# Side-chain choices for an antibody against a Pseudomonas LysR regulator

The target is a LysR family transcriptional regulator from an unclassified Pseudomonas.

Target sequence: MSLSNLAALRFFNVAAQTQSFVKAAQLLNVTHGAVSRQVRLLEQSLGLELFERRNRAIFLNAAGHTLYQATAPLFEQLHRTIDQLKQHVQDGVRVVS

Starting antibody Fv, with each chain numbered sequentially: VH: DVQLQESGPSLVKPSQTLSLTCSVTGDSITRGYWSWIRKFPGNRLEYMGYVNYSGSTYYNPSLKSRISITRDTSKNQYYLDLNSVTTEDTATYYCANGLFNYWGQGTLVTVSA VL: DIVLTQSPATLSVTPGNSVSLSCRASQSDDDIVHWYQQKSHESPRLLIKATDTRDSGIPSRFSGSGSGTDFTLSINSVETEDFGMYFCQQDDDSPRTFGGGTKLEIK

Backbone model:
Amino acid sequence: MSLSNLAALRFFNVAAQTQSFVKAAQLLNVTHGAVSRQVRLLEQSLGLELFERRNRAIFLNAAGHTLYQATAPLFEQLHRTIDQLKQHVQDGVRVVS
Amino acid sequence: DVQLQESGPSLVKPSQTLSLTCSVTGDSITRGYWSWIRKFPGNRLEYMGYVNYSGSTYYNPSLKSRISITRDTSKNQYYLDLNSVTTEDTATYYCANGLFNYWGQGTLVTVSA
Amino acid sequence: DIVLTQSPATLSVTPGNSVSLSCRASQSDDDIVHWYQQKSHESPRLLIKATDTRDSGIPSRFSGSGSGTDFTLSINSVETEDFGMYFCQQDDDSPRTFGGGTKLEIK
């Protein structure tokens, strides 16, 4: 998995959680267009659409649900691992500083 | 390798139904989205609609109730029916996947008396 | 519907020179514009996806840019095989719509 695919998967996961590119952009601190572009690039690389775009809204389709179910636990585990590493750094810094 | 091919009549009389078939090889129409697009004389392209992996459809409001897109998963084919045609429906008709990176060769359909 | 206005309608260029093709959207939305090339008696060919990303196998002389309502396809050092029609297409709202096209022809 390339680094570009990992970033696109992160954007996809937040868009899938919110079912809104606008809300995902807010959470990711990027533009609405950046989220939309990354999701479209992911769809193109997979050869499958992951959302339906209707009436200015997005809806996760069957392929999108499959991908979200597979990737969401991975991002959760990654977050937990990073937080645990920060706790160890925080404890060491607190002792010295 | 995904390939799409349109087939059907090249001449249709006004008020009749235009019916076309798209045959898909190299992928299953039970995955993704499967579209019809047409190109009018003068190079204007119009997205007509799709049928998706579950058989659900979307139709361009400009075609209102005249359009029907159906499929036969056992043949891996999907179909366009356009009712009550006029000479303004003369166009080259393309089938394409939902991401528009695979297109059929196109078929010219002329509507005339 | 989002209307895409392409300009110029026809662009004459000497091979080796560079050109830019314009696509303007009637609404400021997502920055999802795709570009297609269509030569005589052929189906459209995807060139640029998601505004600025070349599709697989597309020569590097093609590039895309833009945001908001203004999008550009650039061709550096035009080659004789590049002549034909170019269409932009928006993927921001239903129905999906195409621009009216720009014909690129030899000067």

All structures and outcomes described here are computed, and none comes from measurement.

## The light chain at target R40

The first design combines light-chain H34Q and D91S. Judged against its parent, the starting antibody, its predicted hold on the target is firmer. Light-chain H34 lies against target R40 and light-chain D91 forms a salt bridge with it, whereas the new glutamine and serine only graze that arginine. Meanwhile, light-chain D30 trades its packing against target H32 for contact with F21, a backbone hydrogen bond to S36 and a salt bridge with R53. These gains may outweigh the lost charge pair. Both swaps are kept, and this design becomes the parent, the best so far.

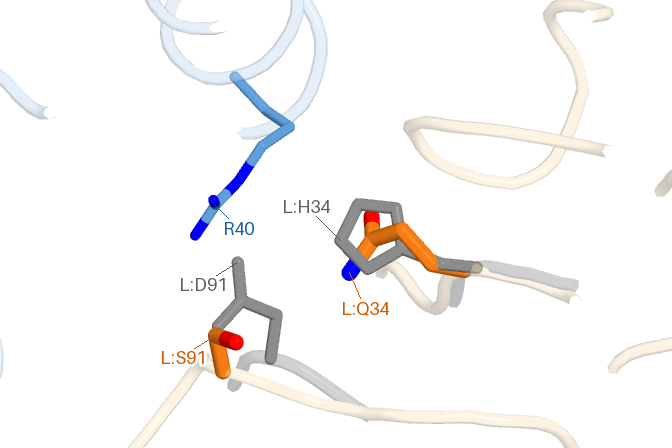
Light-chain D91S and H34Q beside target R40, with old side chains in gray, new ones in orange and target residues in blue. The close-ups each come from a single predicted structure, whose polar contacts are dashed; the text follows the consensus of the predictions, so the two can differ.

## The heavy-chain loops

Pairing heavy-chain L99I with light-chain D30S is predicted to hurt binding greatly. In the parent, heavy-chain L99 nestles against target E43, Q44, G47, L48 and E49. Isoleucine branches closer to the backbone and may fit this patch poorly, while serine lacks the charge with which light-chain D30 pairs with target R53. The variant cannot be placed reliably on the target, so both explanations are inferences.

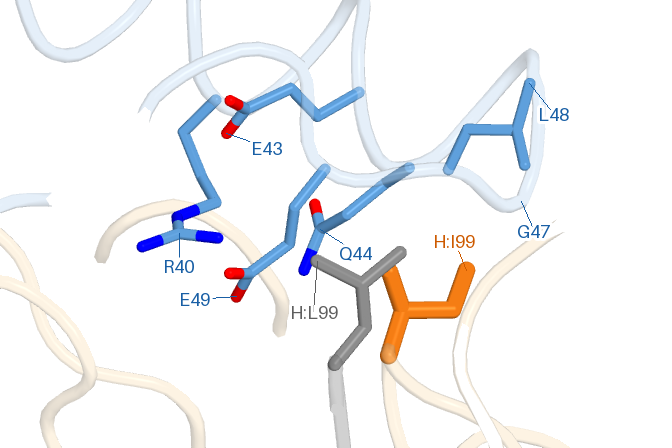
Heavy-chain L99I among target R40, E43, Q44, G47, L48 and E49.

Applied to the same parent, heavy-chain Y58E and G98S strongly disfavor modelled binding. The original tyrosine only brushes target R54, and the glycine only brushes target E49. No dependable complex emerges, and such faint contacts do not explain the loss, although glycine may permit a loop shape that serine resists.

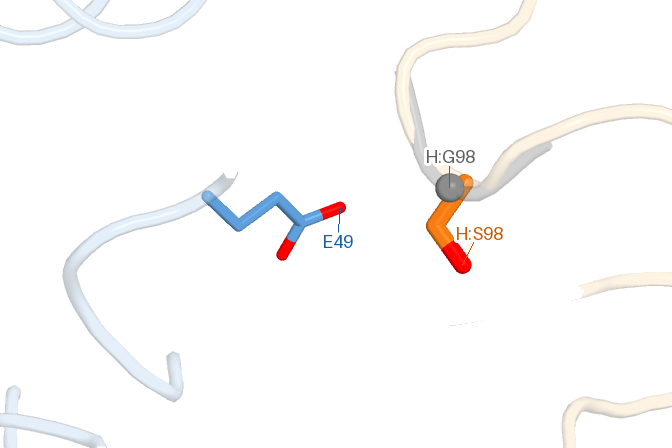
Heavy-chain G98S next to target E49.

Consider heavy-chain R31H with T57R, a pair expected to worsen binding sharply. Heavy-chain R31 makes marginal contact with target L48, and heavy-chain T57 has no persistent partner. The variant's placement is uncertain, and the old contacts offer no clear cause. Neither swap is kept.

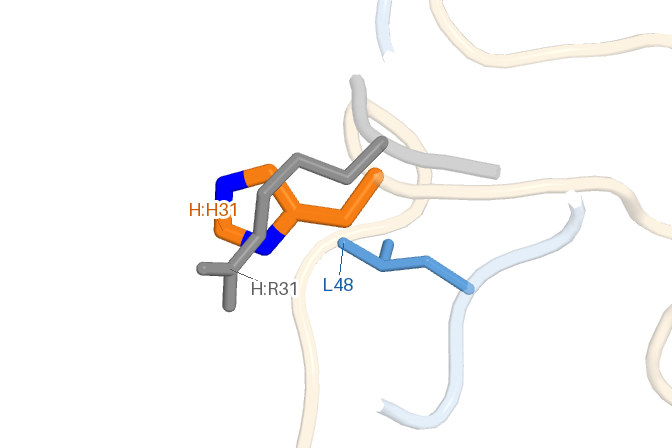
Heavy-chain R31H near target L48.

If heavy-chain Y50F and Y53S are engineered into the parent, the target is predicted to find it a far looser partner. Phenylalanine lacks the hydroxyl that presumably links heavy-chain Y50 to target R54. Serine removes the ring of heavy-chain Y53, a residue that rests on target N61 and A62 and hydrogen-bonds to the A62 backbone. No trustworthy arrangement is found, and either loss could be responsible.

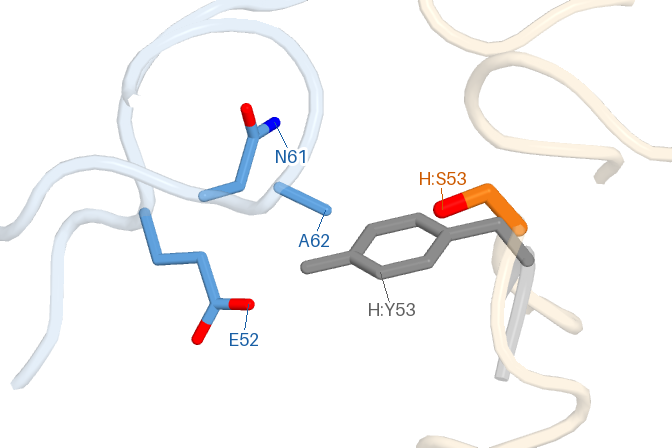
Heavy-chain Y53S with target E52, N61 and A62.

## The light-chain framework and the surrounding loops

The short version for light-chain K49A with S94D: better predicted binding. The framework lysine lies against target L41 and Q44, and alanine retains only Q44. At light-chain position 94, aspartate gives up serine's hydrogen bond to the target R53 backbone. Elsewhere, heavy-chain L99 leaves target Q44 and gains a backbone hydrogen bond to R40, while light-chain D30 exchanges its target F21 contact and S36 bond for packing against H32 and a bond between its backbone and that of G33. A more negative light chain may suit this arginine-rich surface. Both swaps enter the parent.

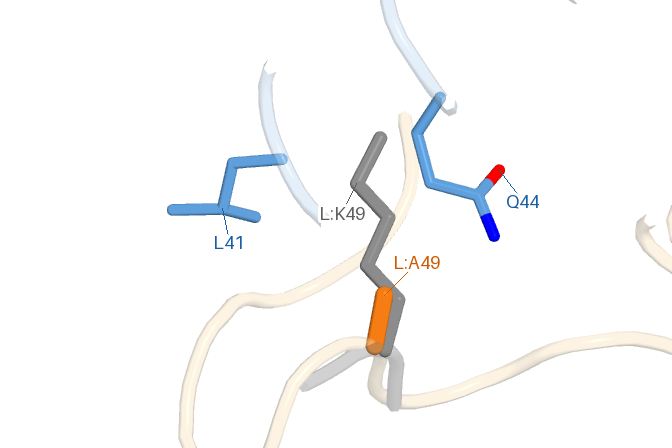
Light-chain K49A beside target L41 and Q44.

Judged against this new parent, the design with heavy-chain Y53W and light-chain D93S has a much looser computed hold. Tryptophan remains aromatic, but it is bulkier and may not reproduce the tyrosine's bond to the target A62 backbone. Light-chain D93 contacts target N55 and R56 and hydrogen-bonds to their backbone, which the shorter serine may not reach. Without a reliable model of the variant, neither idea can be checked.

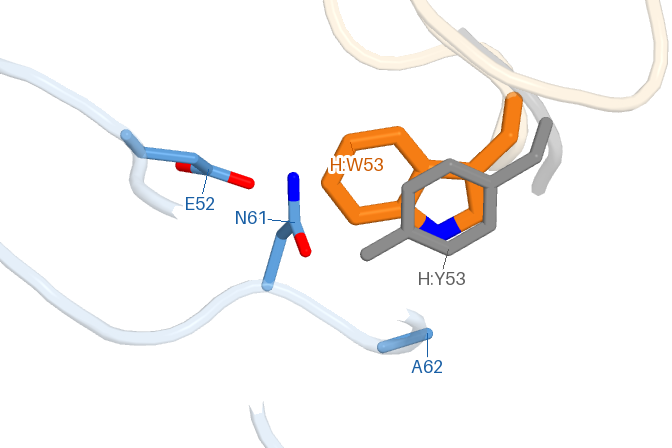
Heavy-chain Y53W with target E52, N61 and A62.

Light-chain D30Q with Q34D is expected to hurt binding severely. The parent's light-chain D30 sits against target H32 and bonds through its backbone to H32 and G33, but glutamine makes no lasting contact there. At light-chain position 34, aspartate turns packing against target R40 into a salt bridge. However, heavy-chain L99 loses its bond to target R40, light-chain A49 leaves target Q44, and light-chain D93 loses its bond to target N55. The new charge pair apparently cannot offset this wider disruption.

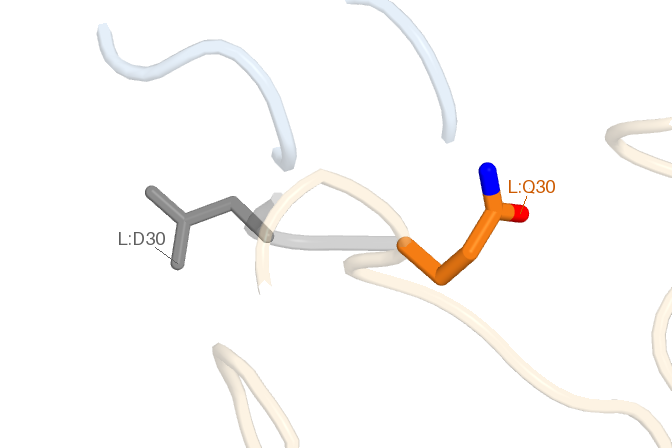
Light-chain D30Q, with the old binder laid onto the new pose and no target residue near enough to draw.

Applied to the parent, heavy-chain Y33K and light-chain D94K heavily disfavor predicted binding. Heavy-chain Y33 lies across target E49 and E52 and hydrogen-bonds to E52 and N61. Lysine complements the glutamates in charge but offers no flat ring. Light-chain D94 only skirts target R53, where a positive replacement might be repelled. The variant has no convincing bound arrangement, and the parent stands.

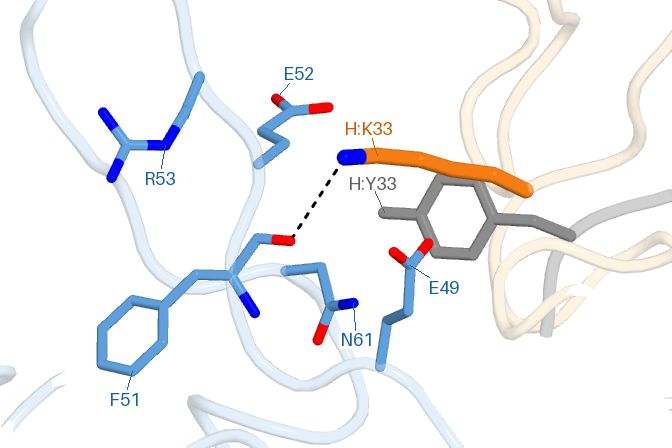
Heavy-chain Y33K among target E49, F51, E52, R53 and N61.

## The CDR3 loops and their neighbours

Consider light-chain Q34H with D92V, which is computed to worsen binding considerably. The restored histidine keeps the packing against target R40 and adds a hydrogen bond, while valine, like the aspartate before it, hardly meets target R53. The losses lie in CDR-L1, where D29 gives up a salt bridge with target R56 and D30 stops packing against target H32. The cost therefore seems to be indirect.

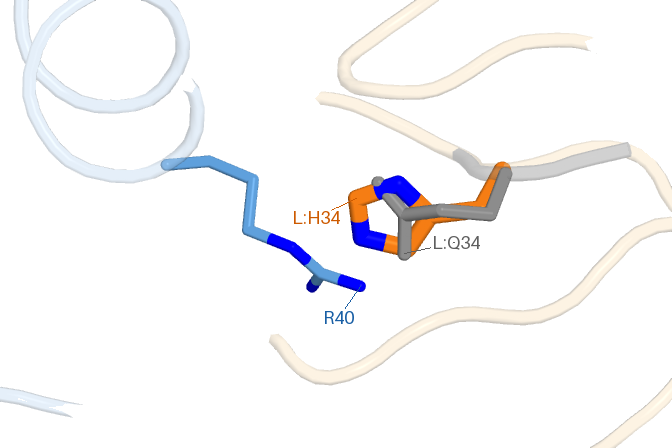
Light-chain Q34H beside target R40.

With heavy-chain L99I and light-chain D92Y built in, the antibody is expected to be a much looser partner. Isoleucine keeps the backbone bond to target R40 and the contacts with G47 and E49, but exchanges E43 and L48 for Q44. The new tyrosine reaches target H32, while light-chain D93 stops packing against target R56. Both designs containing heavy-chain L99I fare badly, which suggests that leucine's shape matters, although neither isolates the swap.

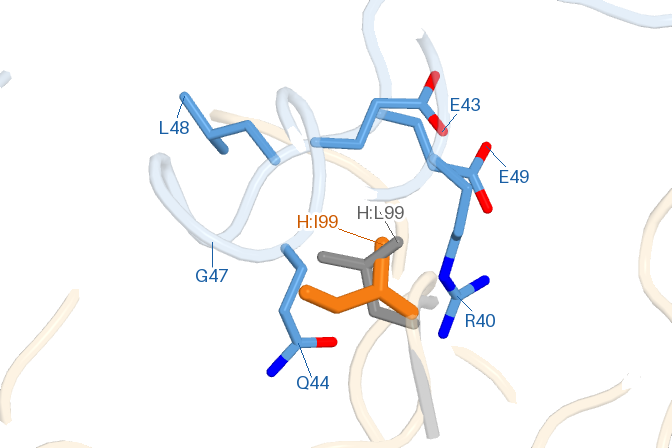
Heavy-chain L99I with target R40, E43, Q44, G47, L48 and E49.

For heavy-chain N101G with light-chain D30G, the prediction in brief is much worse binding. The heavy-chain swap removes only a glancing contact with target Q44. At light-chain position 30, bonding and packing give way to faint contact with target H32, G33 and S36, and light-chain D93 also loses its bond to target N55. Glycine can still form backbone hydrogen bonds, so their loss suggests that aspartate helps position the loop.

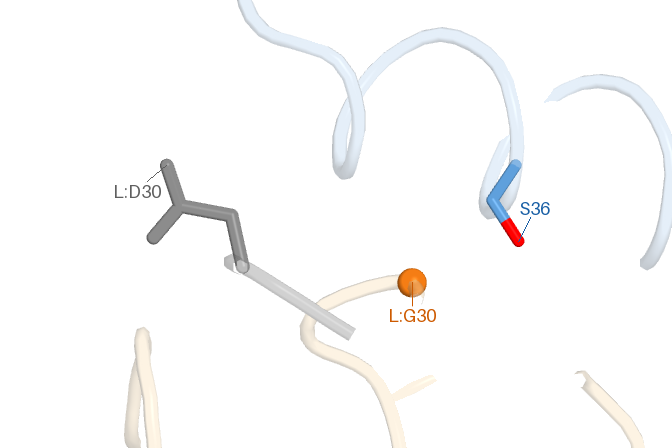
Light-chain D30G near target S36, with the old binder laid onto the new pose.

Relative to the parent, heavy-chain G98K with light-chain D31Q gives a far weaker modelled hold. Lysine settles against target E49, which glycine scarcely reaches, but glutamine forfeits the salt bridge between light-chain D31 and target R56. Light-chain D30 loses part of its grip on target H32 and G33, and heavy-chain N52 loses a hydrogen bond to target E52. Target R40 gains a bond from light-chain S91 but also lies close to light-chain R96, a probable source of repulsion.

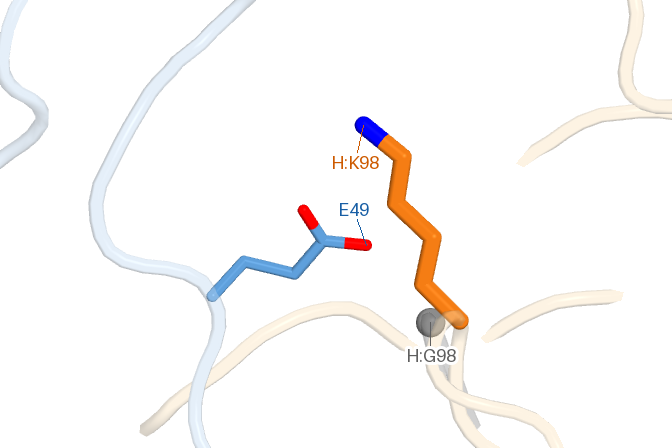
Heavy-chain G98K next to target E49.

Combining light-chain Q34H, D52T and D92V greatly hurts predicted binding. In the parent, the glutamine rests against target R40, while the aspartates at light-chain positions 52 and 92 lightly touch target R37 and R53, respectively. Removing their negative charge may reduce attraction to these arginines, but the variant's placement is too uncertain to reveal new contacts.

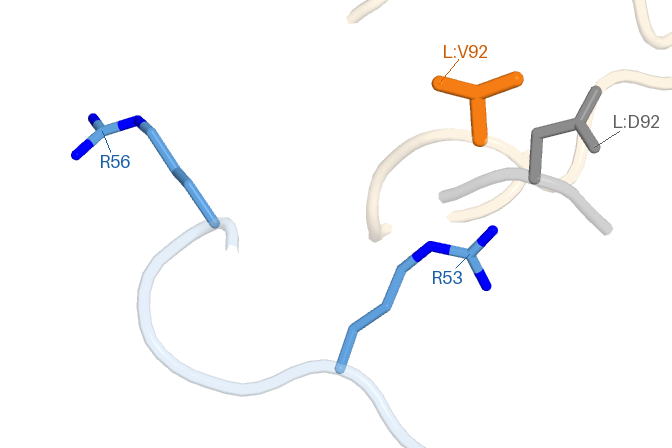
Light-chain D92V near target R53 and R56.

## The light-chain loops from target T31 to L41

Introduced together, light-chain D29Y, D30N and D92S are predicted to disfavor binding strongly. Light-chain D29 forms a salt bridge with target R56, light-chain D30 engages target H32 and G33, and light-chain D92 grazes target R53. Each swap removes a negative charge facing a basic region, even though asparagine preserves aspartate's approximate shape. This is a plausible cause, but no reliable complex is available to support it.

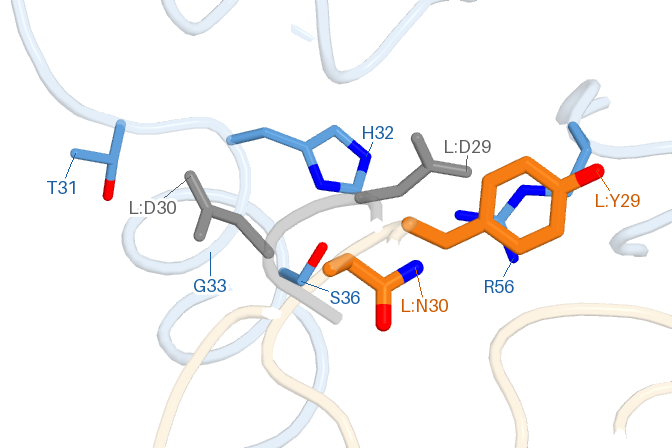
Light-chain D30N and D29Y near target T31, H32, G33, S36 and R56, with the variant laid onto the parent's pose.

Consider heavy-chain S54G with light-chain Q27W and D92Y, a set expected to improve binding. Neither the glycine nor the tryptophan holds a steady contact, and their predecessors offer little or none. The tyrosine replaces a marginal contact with packing against target H32 and a backbone hydrogen bond to R53. Light-chain D30 adds hydrogen bonds to target T31 and the G33 backbone, and heavy-chain R31 settles against target L48. In exchange, light-chain D29 loses its bond to target H32 and its salt bridge with R56, and light-chain D93 loses its bond to target N55.

A closer fit around target H32 may explain the gain, though no swap can be credited alone. Because light-chain D92Y is tolerated here, heavy-chain L99I becomes the likelier liability in their earlier pairing. All three swaps pass into the parent.

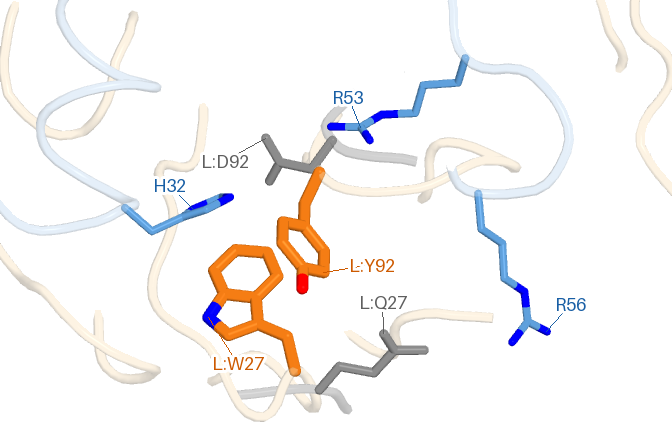
Light-chain D92Y and Q27W with target H32, R53 and R56.

If light-chain A50M and R96L are added to this parent, the target is expected to find it a far looser partner. The small alanine fits against target R37, R40 and L41, where methionine may be crowded. Leucine cannot maintain the salt bridge that light-chain R96 now makes with target E49. Both readings rest on the parent, since the variant yields no credible complex.

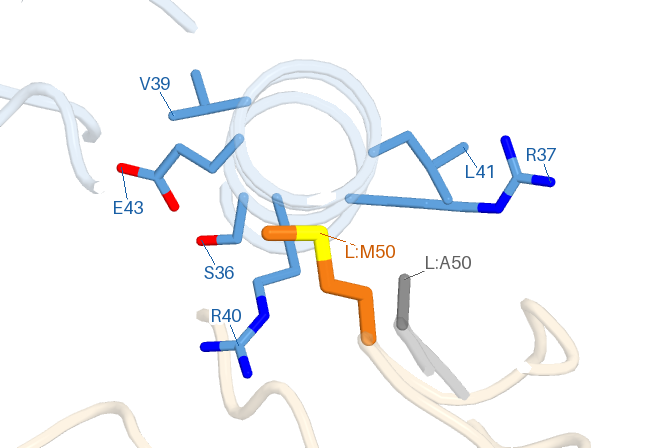
Light-chain A50M near target R37, R40 and L41, with the variant laid onto the parent's pose.

In short, heavy-chain G32T with light-chain D30Y gives much worse computed binding. Threonine, like glycine, makes only slight contact near target L48, although heavy-chain R31 gains a bond to the target G47 backbone. Tyrosine preserves the backbone bonds of light-chain position 30 and shifts its packing from target H32 to G33. It lacks aspartate's side-chain bonds to target T31 and G33, and light-chain D31 loses a bond to target H32. This thinner polar network may explain the decline, and neither swap is kept.

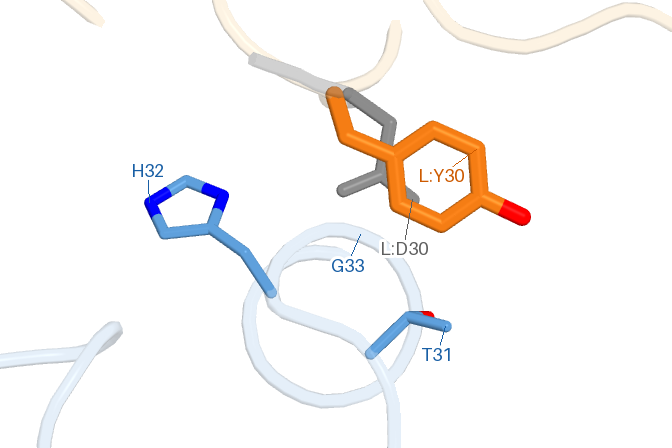
Light-chain D30Y beside target T31, H32 and G33.

## The interface as a whole

The best design carries heavy-chain S54G and light-chain Q27W, H34Q, K49A, D91S, D92Y and S94D. Its predicted binding is far better than that of the starting antibody, and its interface is modelled with confidence.

Final sequence: VH: DVQLQESGPSLVKPSQTLSLTCSVTGDSITRGYWSWIRKFPGNRLEYMGYVNYGGSTYYNPSLKSRISITRDTSKNQYYLDLNSVTTEDTATYYCANGLFNYWGQGTLVTVSA VL: DIVLTQSPATLSVTPGNSVSLSCRASWSDDDIVQWYQQKSHESPRLLIAATDTRDSGIPSRFSGSGSGTDFTLSINSVETEDFGMYFCQQSYDDPRTFGGGTKLEIK

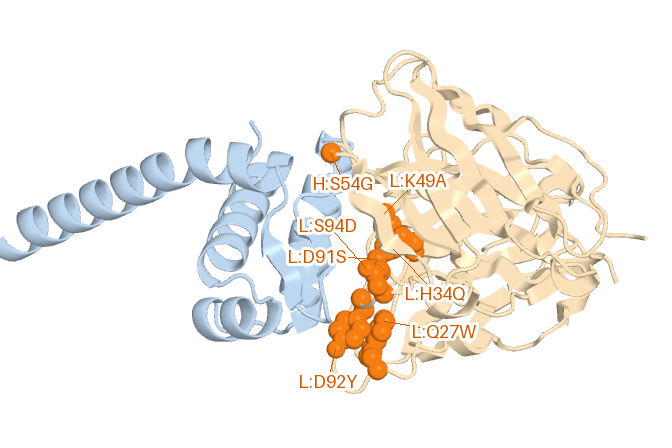
The whole final complex, with the target in pale blue, the binder in pale orange and side chains that differ from the start as orange spheres.

Since swaps always come in groups, preferences at single positions remain inferences. On the heavy chain, the predictions favor tyrosines at 33 and 53, combining packing and hydrogen bonds across target E49, E52, N61 and A62. They also favor glycine at heavy-chain 98 and leucine at 99, the latter against target R40, E43 and G47 to E49.

On the light chain, they favor aspartate at 30 beside target T31 to G33, flanked by aspartates at 29 and 31, and they accommodate tyrosine at 92 against target H32. Light-chain I32, Q34, T53 and the small A49 and A50 line the target helix from S36 to Q44. Light-chain D52 and R96 supply opposite charges for target R37 and E49, respectively.

The predictions argue against stripping negative charge from CDR-L1, replacing the contacting heavy-chain tyrosines or leucine, and enlarging light-chain A50. They favor preserving the fit across these patches over adding a salt bridge or hydrogen bond at target R40 that comes at its expense.